# Designing a minibinder against a putative bacterial PIN domain protein

Target sequence: MLLYLDTCCFNRPFDEQAQVKIRLETEAKLHIQQLILEGKYKLAWSYVLDYENNLNPYVERQSRILQWKNIAKKTCNEAESILQEVEKLQKLGLKVVDSLHIACAMYLQCAYIITTDTGMLNKNVPKITVVNPIDFVRKESAA

Starting binder: GRREILEAIREMVIRALRTIRRQEAIVAADPAGGPDRERRRRMLARQRSQYLQRLENIEDRLA

Predicted structure:
């Protein structure tokens, strides 16, 4: 099963942890990353993740997140079919960058996009499941 | 549409290039960097070249 984690999910441990929800999201996504290291799930990567990680002004954070690219089993670059899918996704009211992440995940045939972005979570995107890391861990535990 | 998508990607690439140039300046100004300084400088130069090429391709498509 192939998973796509977006930029906000990768950065969650570096956010302020005073809120319980943020702490729970941090723990949940770290658990998911551990399951990837153990081989239970495969990781996807994309050129959009590269662009957004390169915006990170904190060199240590950028480098730690980039290590996950080396673990990824599938990676995509720009493709016309990705841009065509972004055009369709924009009709749902998604921002361009969110649509790019989803289009890359669809191109790579990911089962899930794991994100903390409510703009992405609140849309009913066909053919792929967009999920908060807490909800992913709950569903994975119930199986 | 397509133009809006390409403009958003162009903006992401331009911002990434800004960050890469800042990191190049930091690396160039660090006299205590040791052997990792040169490896990082080469990596940043490769990234900058790649991103400049992507920017040129995007601008051609927007022309």
């Amino acid at each position: 099963m192939l998973l796509y984690l977006d930029t906000c999910c990768f950065n969650r441990p570096f956010d302020e942890q005073a809120q319980v929800k943020i702490r729970l999201e941090t723990e949940a996504k770290l658990h998911i990353q551990q399951l990837i290291l153990e081989g239970k799930y495969k990781l996807a990567w994309s050129y959009v993740l590269d662009y957004e990680n390169n915006l990170n002004p904190y060199v240590e954070r950028q480098s730690r997140i980039l290590q996950w690219k080396n673990i990824a089993k599938k990676t995509c670059n720009e493709a016309e079919s990705i841009l065509q899918e972004v055009e369709k996704l924009q009709k749902l009211g998604l921002k361009v960058v969110d649509s790019l992440h989803i289009a890359c995940a669809m191109y790579l045939q990911c089962a899930y996009i794991i994100t903390t972005d409510t703009g992405m979570l609140n849309k009913n995107v066909p053919k792929i499941t967009v999920v908060n890391p807490i909800d992913f861990v709950r569903k994975e535990s119930a199986a | 549409g397509r133009r809006e998508i390409l403009e958003a990607i162009r903006e992401m690439v331009i911002r990434a290039l800004r960050t890469i140039r800042r990191q190049e300046a930091i690396v160039a100004a660090d006299p205590a960097g040791g052997p990792d300084r040169e490896r990082r400088r080469r990596m940043l130069a490769r990234q900058r070249s790649q991103y400049l090429q992507r920017l040129e391709n995007i601008e051609d498509r927007l022309a």

All structures and binding changes here are computed predictions, not laboratory measurements.

## Trial 1: A16G

Binder A16, in helix 1, grazes target Y51, N54 and L55. What is the expected effect of A16G?

Result: Expected to enhance binding, so A16G is carried forward as the incumbent. G16 brushes only L55. Binder I9 gains contact with target Y51, while binder R54 loses its hydrogen bond to that tyrosine. Removing the methyl group may let the helix settle differently.

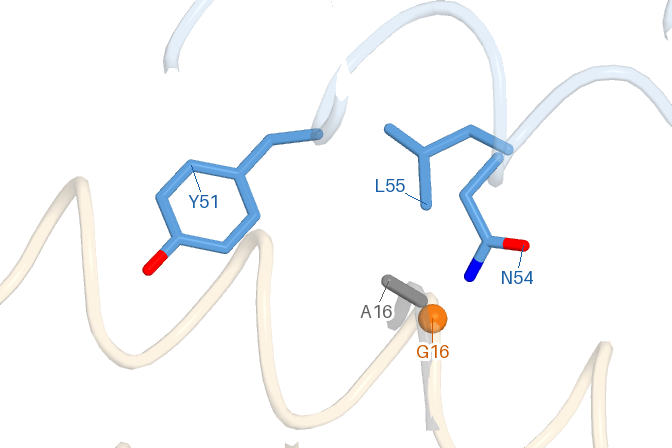
A16G beside target Y51, N54 and L55, with the old side chain gray, the new one orange and target residues blue. Throughout, dashed lines are the polar contacts of just the one model drawn; the text goes by what most predictions agree on, which may be fewer bonds.

## Trial 2: I9F, M12L, R61L

Binder I9 rests against target Y51 and L100, M12 against Y51 and V97, and R61 forms a salt bridge with E78. Suppose all three edits are introduced. What happens?

Result: Binding would probably weaken sharply. No reliable pose emerges. Crowding by F9 or removal of the charge at 61 could be responsible.

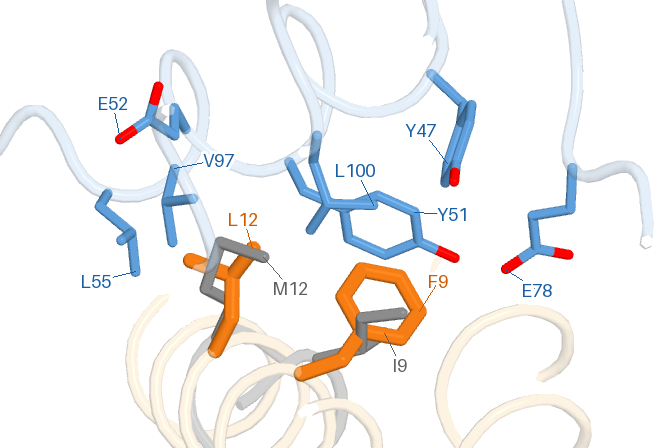
M12L and I9F near target Y51, L55, V97 and L100.

## Trial 3: Q47N

Binder Q47, in helix 2, lightly touches target N54. Does Q47N keep, gain or lose binding?

Result: Likely to lose binding. N47 makes no lasting contact, perhaps because the shorter amide cannot reach the target in this pose.

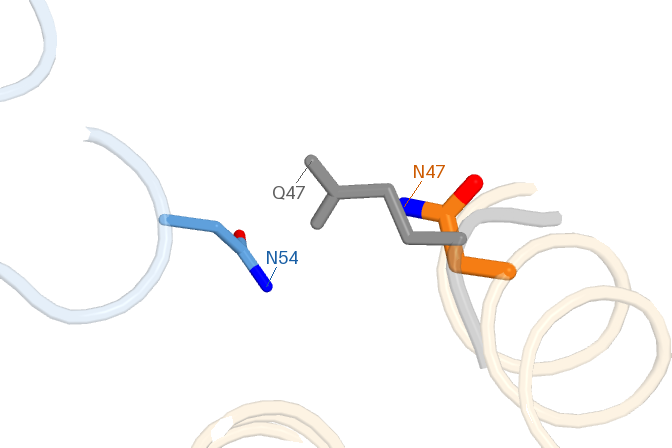
Q47N beside target N54.

## Trial 4: I5F

Binder I5, in helix 1, sits against target V86, E87, Q90 and V96. What should I5F do?

Result: Expected to diminish binding greatly. The complex cannot be placed with confidence, suggesting that the rigid ring is too bulky here.

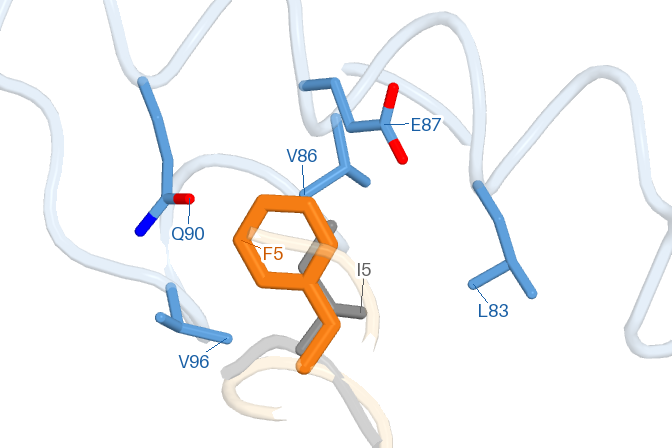
I5F among target L83, V86, E87, Q90 and V96.

## Trial 5: G1A, E4F, Y51F

Binder G1 grazes target E87 and Q90, and E4 hydrogen-bonds to Q90 and touches V96. Binder Y51 lies against target Y51 and N54, hydrogen-bonding to the latter. What if all three change?

Result: Binding would probably weaken greatly. Both phenylalanines keep the packing but lose the hydrogen bonds, and A1 brushes only E87. Binder I5 also leaves target Q90 and V96, and M12 leaves V97, so helix 1 may be less well seated.

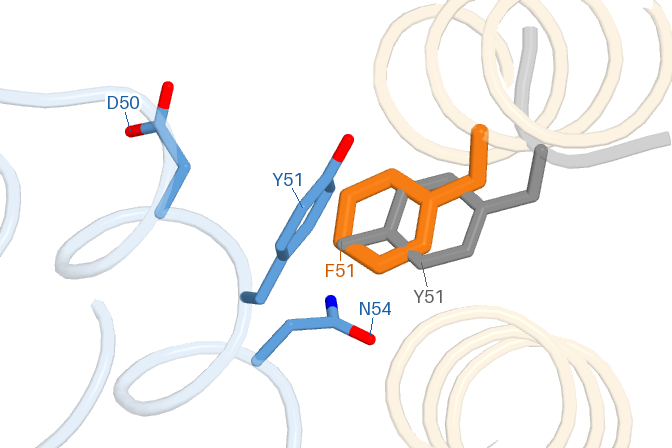
Binder Y51F near target D50, Y51 and N54.

## Trial 6: R40D

In the incumbent, binder R40 in helix 2 has no persistent target contact. Is binding kept, gained or lost with R40D?

Result: Likely to lose binding. D40 has no steady partner either, so the contacts do not explain the drop.

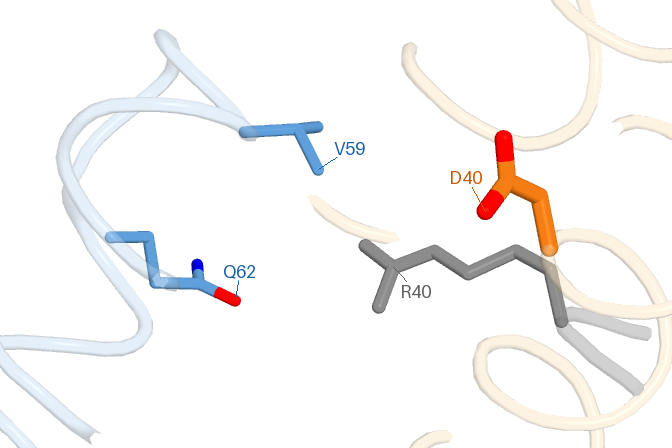
R40D near target V59 and Q62.

## Trial 7: L6Y, M12L, T19N, R54S

Binder L6 has no steady partner, and T19 skims target N54, L55 and N56. Binder M12 and R54 both meet target Y51, with M12 also reaching V97. What effect is expected from these edits?

Result: Expected to enhance binding, and all four enter the incumbent. Y6 reaches target L83, L12 retains Y51, and S54 only brushes it. N19 hydrogen-bonds to the backbone of target N54 and N56. Binder G1 and Q23 gain hydrogen bonds to target Q90 and the P57 backbone respectively, though I5 leaves Q90. Added anchoring along helix 1 may help, but no edit can be credited alone.

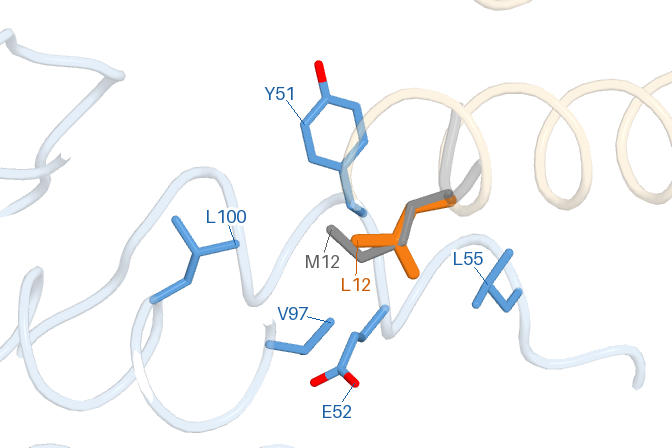
M12L among target Y51, E52, L55, V97 and L100.

## Trial 8: V13I, Q47N, Y51A

Binder V13 touches target Y51, and Q47 now hydrogen-bonds to target N54. Binder Y51 contacts both, also hydrogen-bonding to N54. Suppose these edits are made together. What follows?

Result: Binding would likely improve, making this the incumbent. I13 keeps target Y51, N47 hydrogen-bonds to Q62, and A51 just grazes L55. Binder I9 gains contact with target L100, L44 with V59, and R40 forms a salt bridge with E60, while the recent G1 and Q23 hydrogen bonds disappear. Removing the bulky tyrosine may let helix 2 shift, which could explain why Q47N, unfavorable alone earlier, is accommodated here.

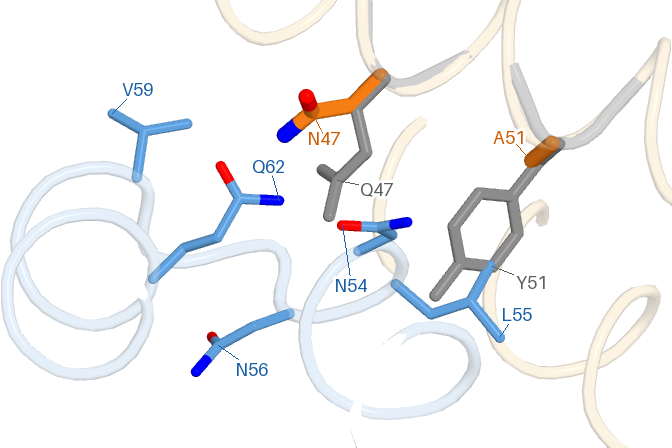
Y51A and Q47N near target N54, L55, V59 and Q62, with the old binder laid onto the new pose.

## Trial 9: I9L

Binder I9 lies against target Y51 and L100. Does I9L keep, gain or lose binding?

Result: Likely to keep it, and the incumbent stays. L9 retains only L100, so a similarly sized hydrophobic side chain seems sufficient.

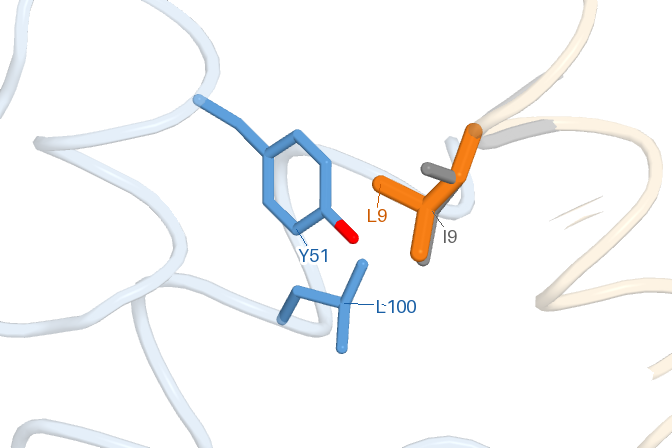
I9L beside target Y51 and L100.

## Trial 10: R2K, L12F, R40F

Binder R2 forms a salt bridge with target E80, touches L83 and makes a backbone hydrogen bond to E87. Binder L12 meets target E52 and L55, while R40 touches V59 and pairs with E60. What is the expected effect of replacing all three?

Result: Expected to diminish binding greatly. K2 keeps the E80 bridge and L83 contact but loses the E87 bond. Both phenylalanines keep their neighbors, though F40 cannot form a salt bridge. Lost polar bonds or added bulk may be responsible.

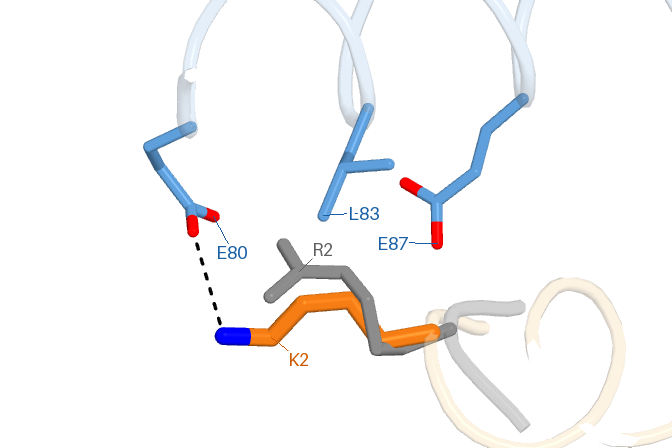
R2K beside target E80, L83 and E87.

## Trial 11: Q53A

Binder Q53, in helix 2, makes no steady target contact. What would happen with Q53A?

Result: Probably little change at all, and the incumbent stands. A53 also has no partner, consistent with a position outside the interface.

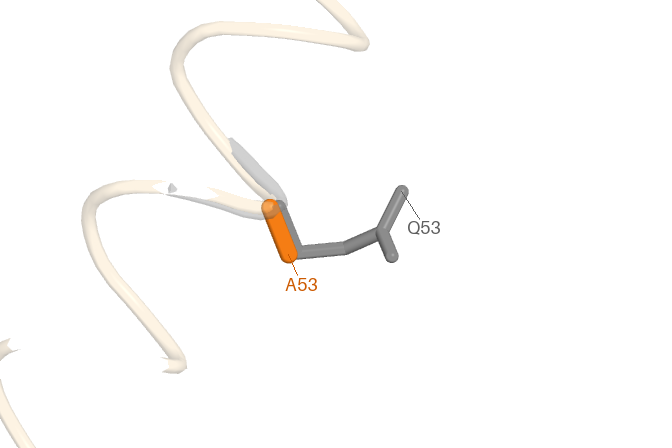
Q53A, with no target residue close enough to draw.

## Trial 12: I5F

Binder I5 now nestles among target L83, V86, V96 and L100. In this setting, does I5F keep, gain or lose binding?

Result: Likely to lose much of its binding. Again no trustworthy pose appears, suggesting that this hydrophobic pocket cannot accommodate the ring.

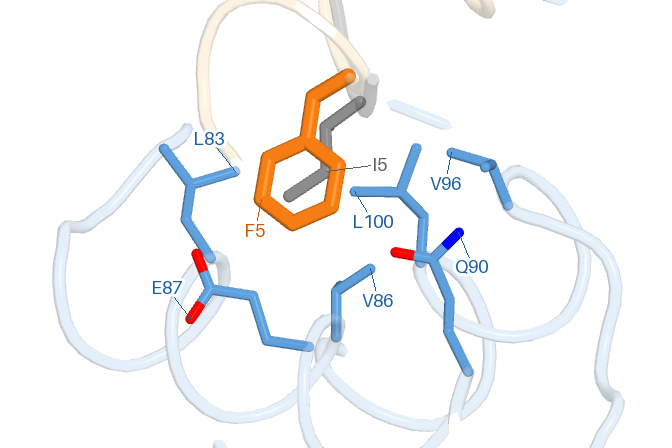
I5F among target L83, V86, V96 and L100.

## Trial 13: E4R, L12Q, M43A

Binder E4 skims target Q90 and V96, L12 rests on E52 and L55, and M43 touches V59. What should these edits do?

Result: Expected to diminish binding. R4 has no steady partner, A43 keeps V59, and Q12 trades its packing for a hydrogen bond to E52. Binder I20 gains contact with target P57, and N47 bonds to the N56 backbone. These additions may not repay the lost hydrophobic contact at 12.

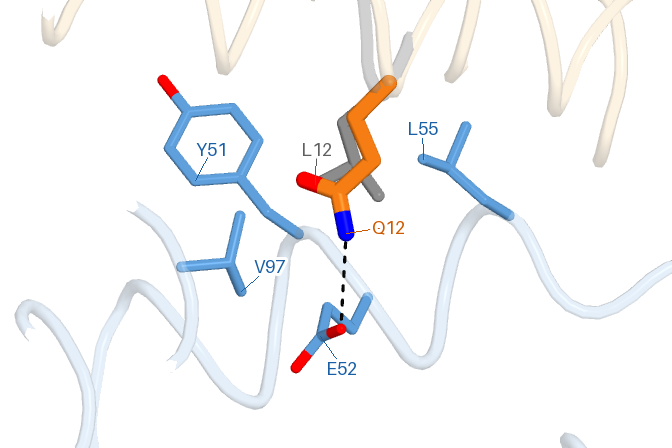
L12Q among target Y51, E52, L55 and V97.

## Trial 14: I14S, L17V, D36T, R40D

Binder I14, L17 and D36 have no steady target partners, while R40 touches target V59 and bridges to E60. Suppose all four change. What happens?

Result: Probably little change at all, so the incumbent remains. S14 and T36 stay unpartnered, V17 brushes target L55, and D40 keeps only V59. The R40 salt bridge appears dispensable here, unless the other edits compensate.

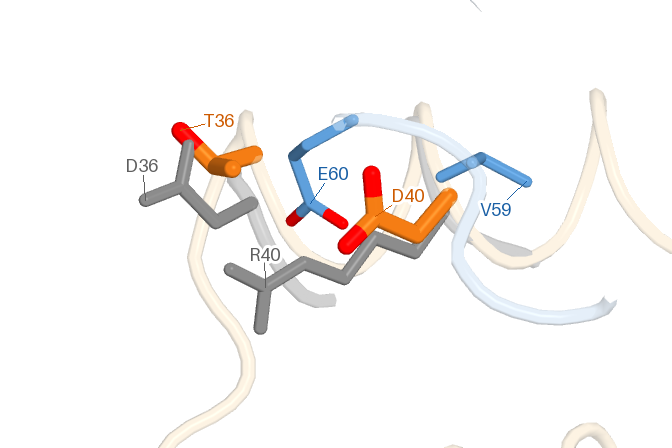
R40D and D36T near target V59 and E60.

## Trial 15: I5G

Binder I5 occupies the pocket of target L83, V86, V96 and L100. Is binding kept, gained or lost with I5G?

Result: Likely to lose a great deal of binding. G5 only skims L83, V96 and L100, and binder R2 loses its bond to target E87. Binder I9 newly touches target Y47 and Q23 bonds to the P57 backbone, but these apparently cannot offset an emptied pocket.

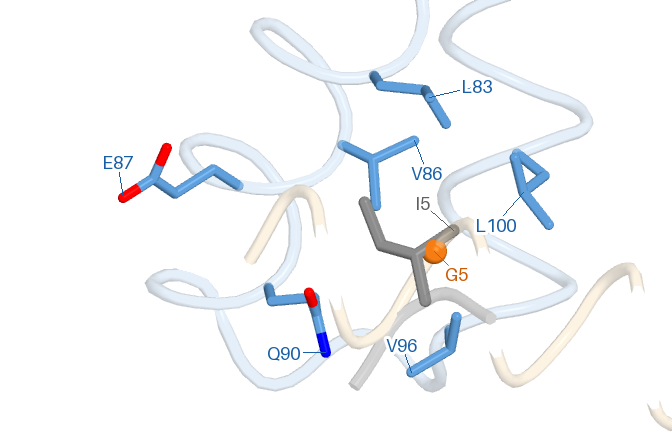
I5G among target L83, V86, V96 and L100.

## Trial 16: I9K, G16Y, N47T

Binder I9 contacts target Y51 and L100, G16 grazes L55, and N47 hydrogen-bonds to Q62. What effect is expected from these edits?

Result: Expected to diminish binding greatly. No dependable pose is found. A buried charge at 9, crowding at 16 or the loss of the amide at 47 could each contribute.

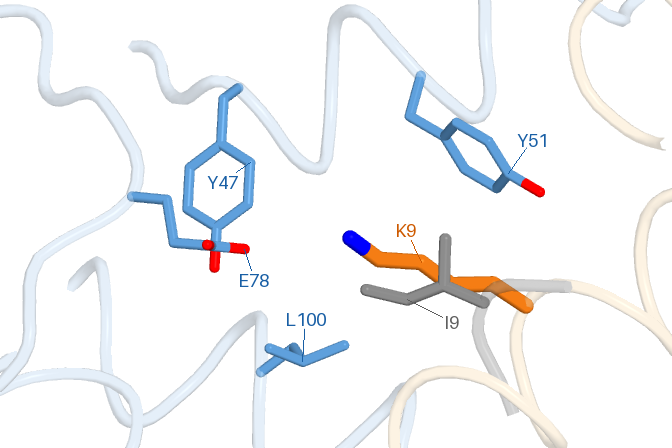
I9K near target Y47, Y51, E78 and L100.

## Trial 17: I5K, Q23L, R39H

Binder I5 fills its hydrophobic pocket, Q23 lies against target P57 and Y58, and R39 forms a salt bridge with E60. What if all three are replaced?

Result: Binding would probably weaken sharply. K5 keeps target V86 but otherwise turns to E87 and a hydrogen bond with Q90. L23 moves to target V59, H39 merely brushes S63, and R2 loses L83 and E87. A charge at 5 plausibly suits the pocket poorly, though this edit is not isolated.

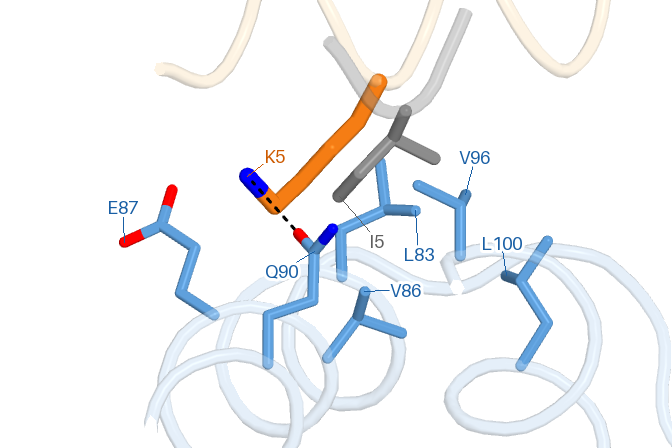
I5K among target L83, V86, E87, Q90, V96 and L100.

## The best design

The trial 8 incumbent is best overall, with a confidently modelled interface and far better predicted binding than the start. It carries L6Y, M12L, V13I, A16G, T19N, Q47N, Y51A and R54S.

Final binder: GRREIYEAIRELIIRGLRNIRRQEAIVAADPAGGPDRERRRRMLARNRSQALQSLENIEDRLA

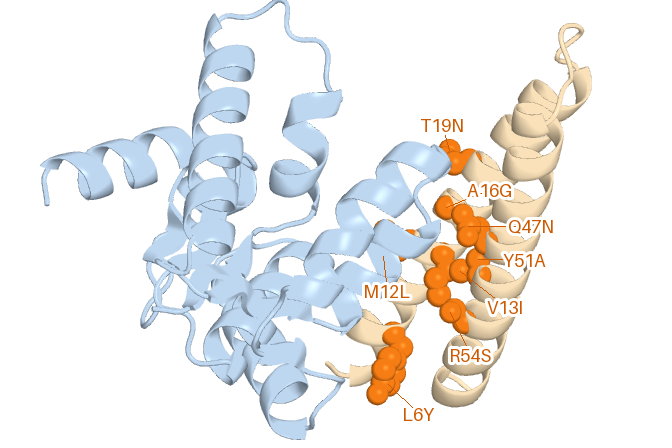
The final complex, with the target pale blue, the binder pale orange and side chains that differ from the start as orange spheres.

## What this target wants

The predictions most clearly favor isoleucine at binder position 5, filling the pocket of target L83, V86, V96 and L100. They also favor isoleucine or leucine at 9, against target L100, and glycine over alanine at 16, beside target L55.

Evidence from combined edits is less certain. It supports aliphatic side chains at binder 12 and 13, covering target L55 and Y51, and a small residue at 51 alongside N47, which bonds to target Q62. Binder M43 and L44 cover target V59.

Around these contacts, binder R2, R39 and R61 pair with target E80, E60 and E78 respectively, and Y6 hydrogen-bonds to E78. None is tested alone. Binder R40 also pairs with E60 but seems replaceable in some settings, and position 53 tolerates alanine.

The predictions argue against phenylalanine or glycine at binder 5 and, more tentatively, against charge at 5 or 9, aromatic bulk at 9, 12 or 16, and a polar side chain at 12.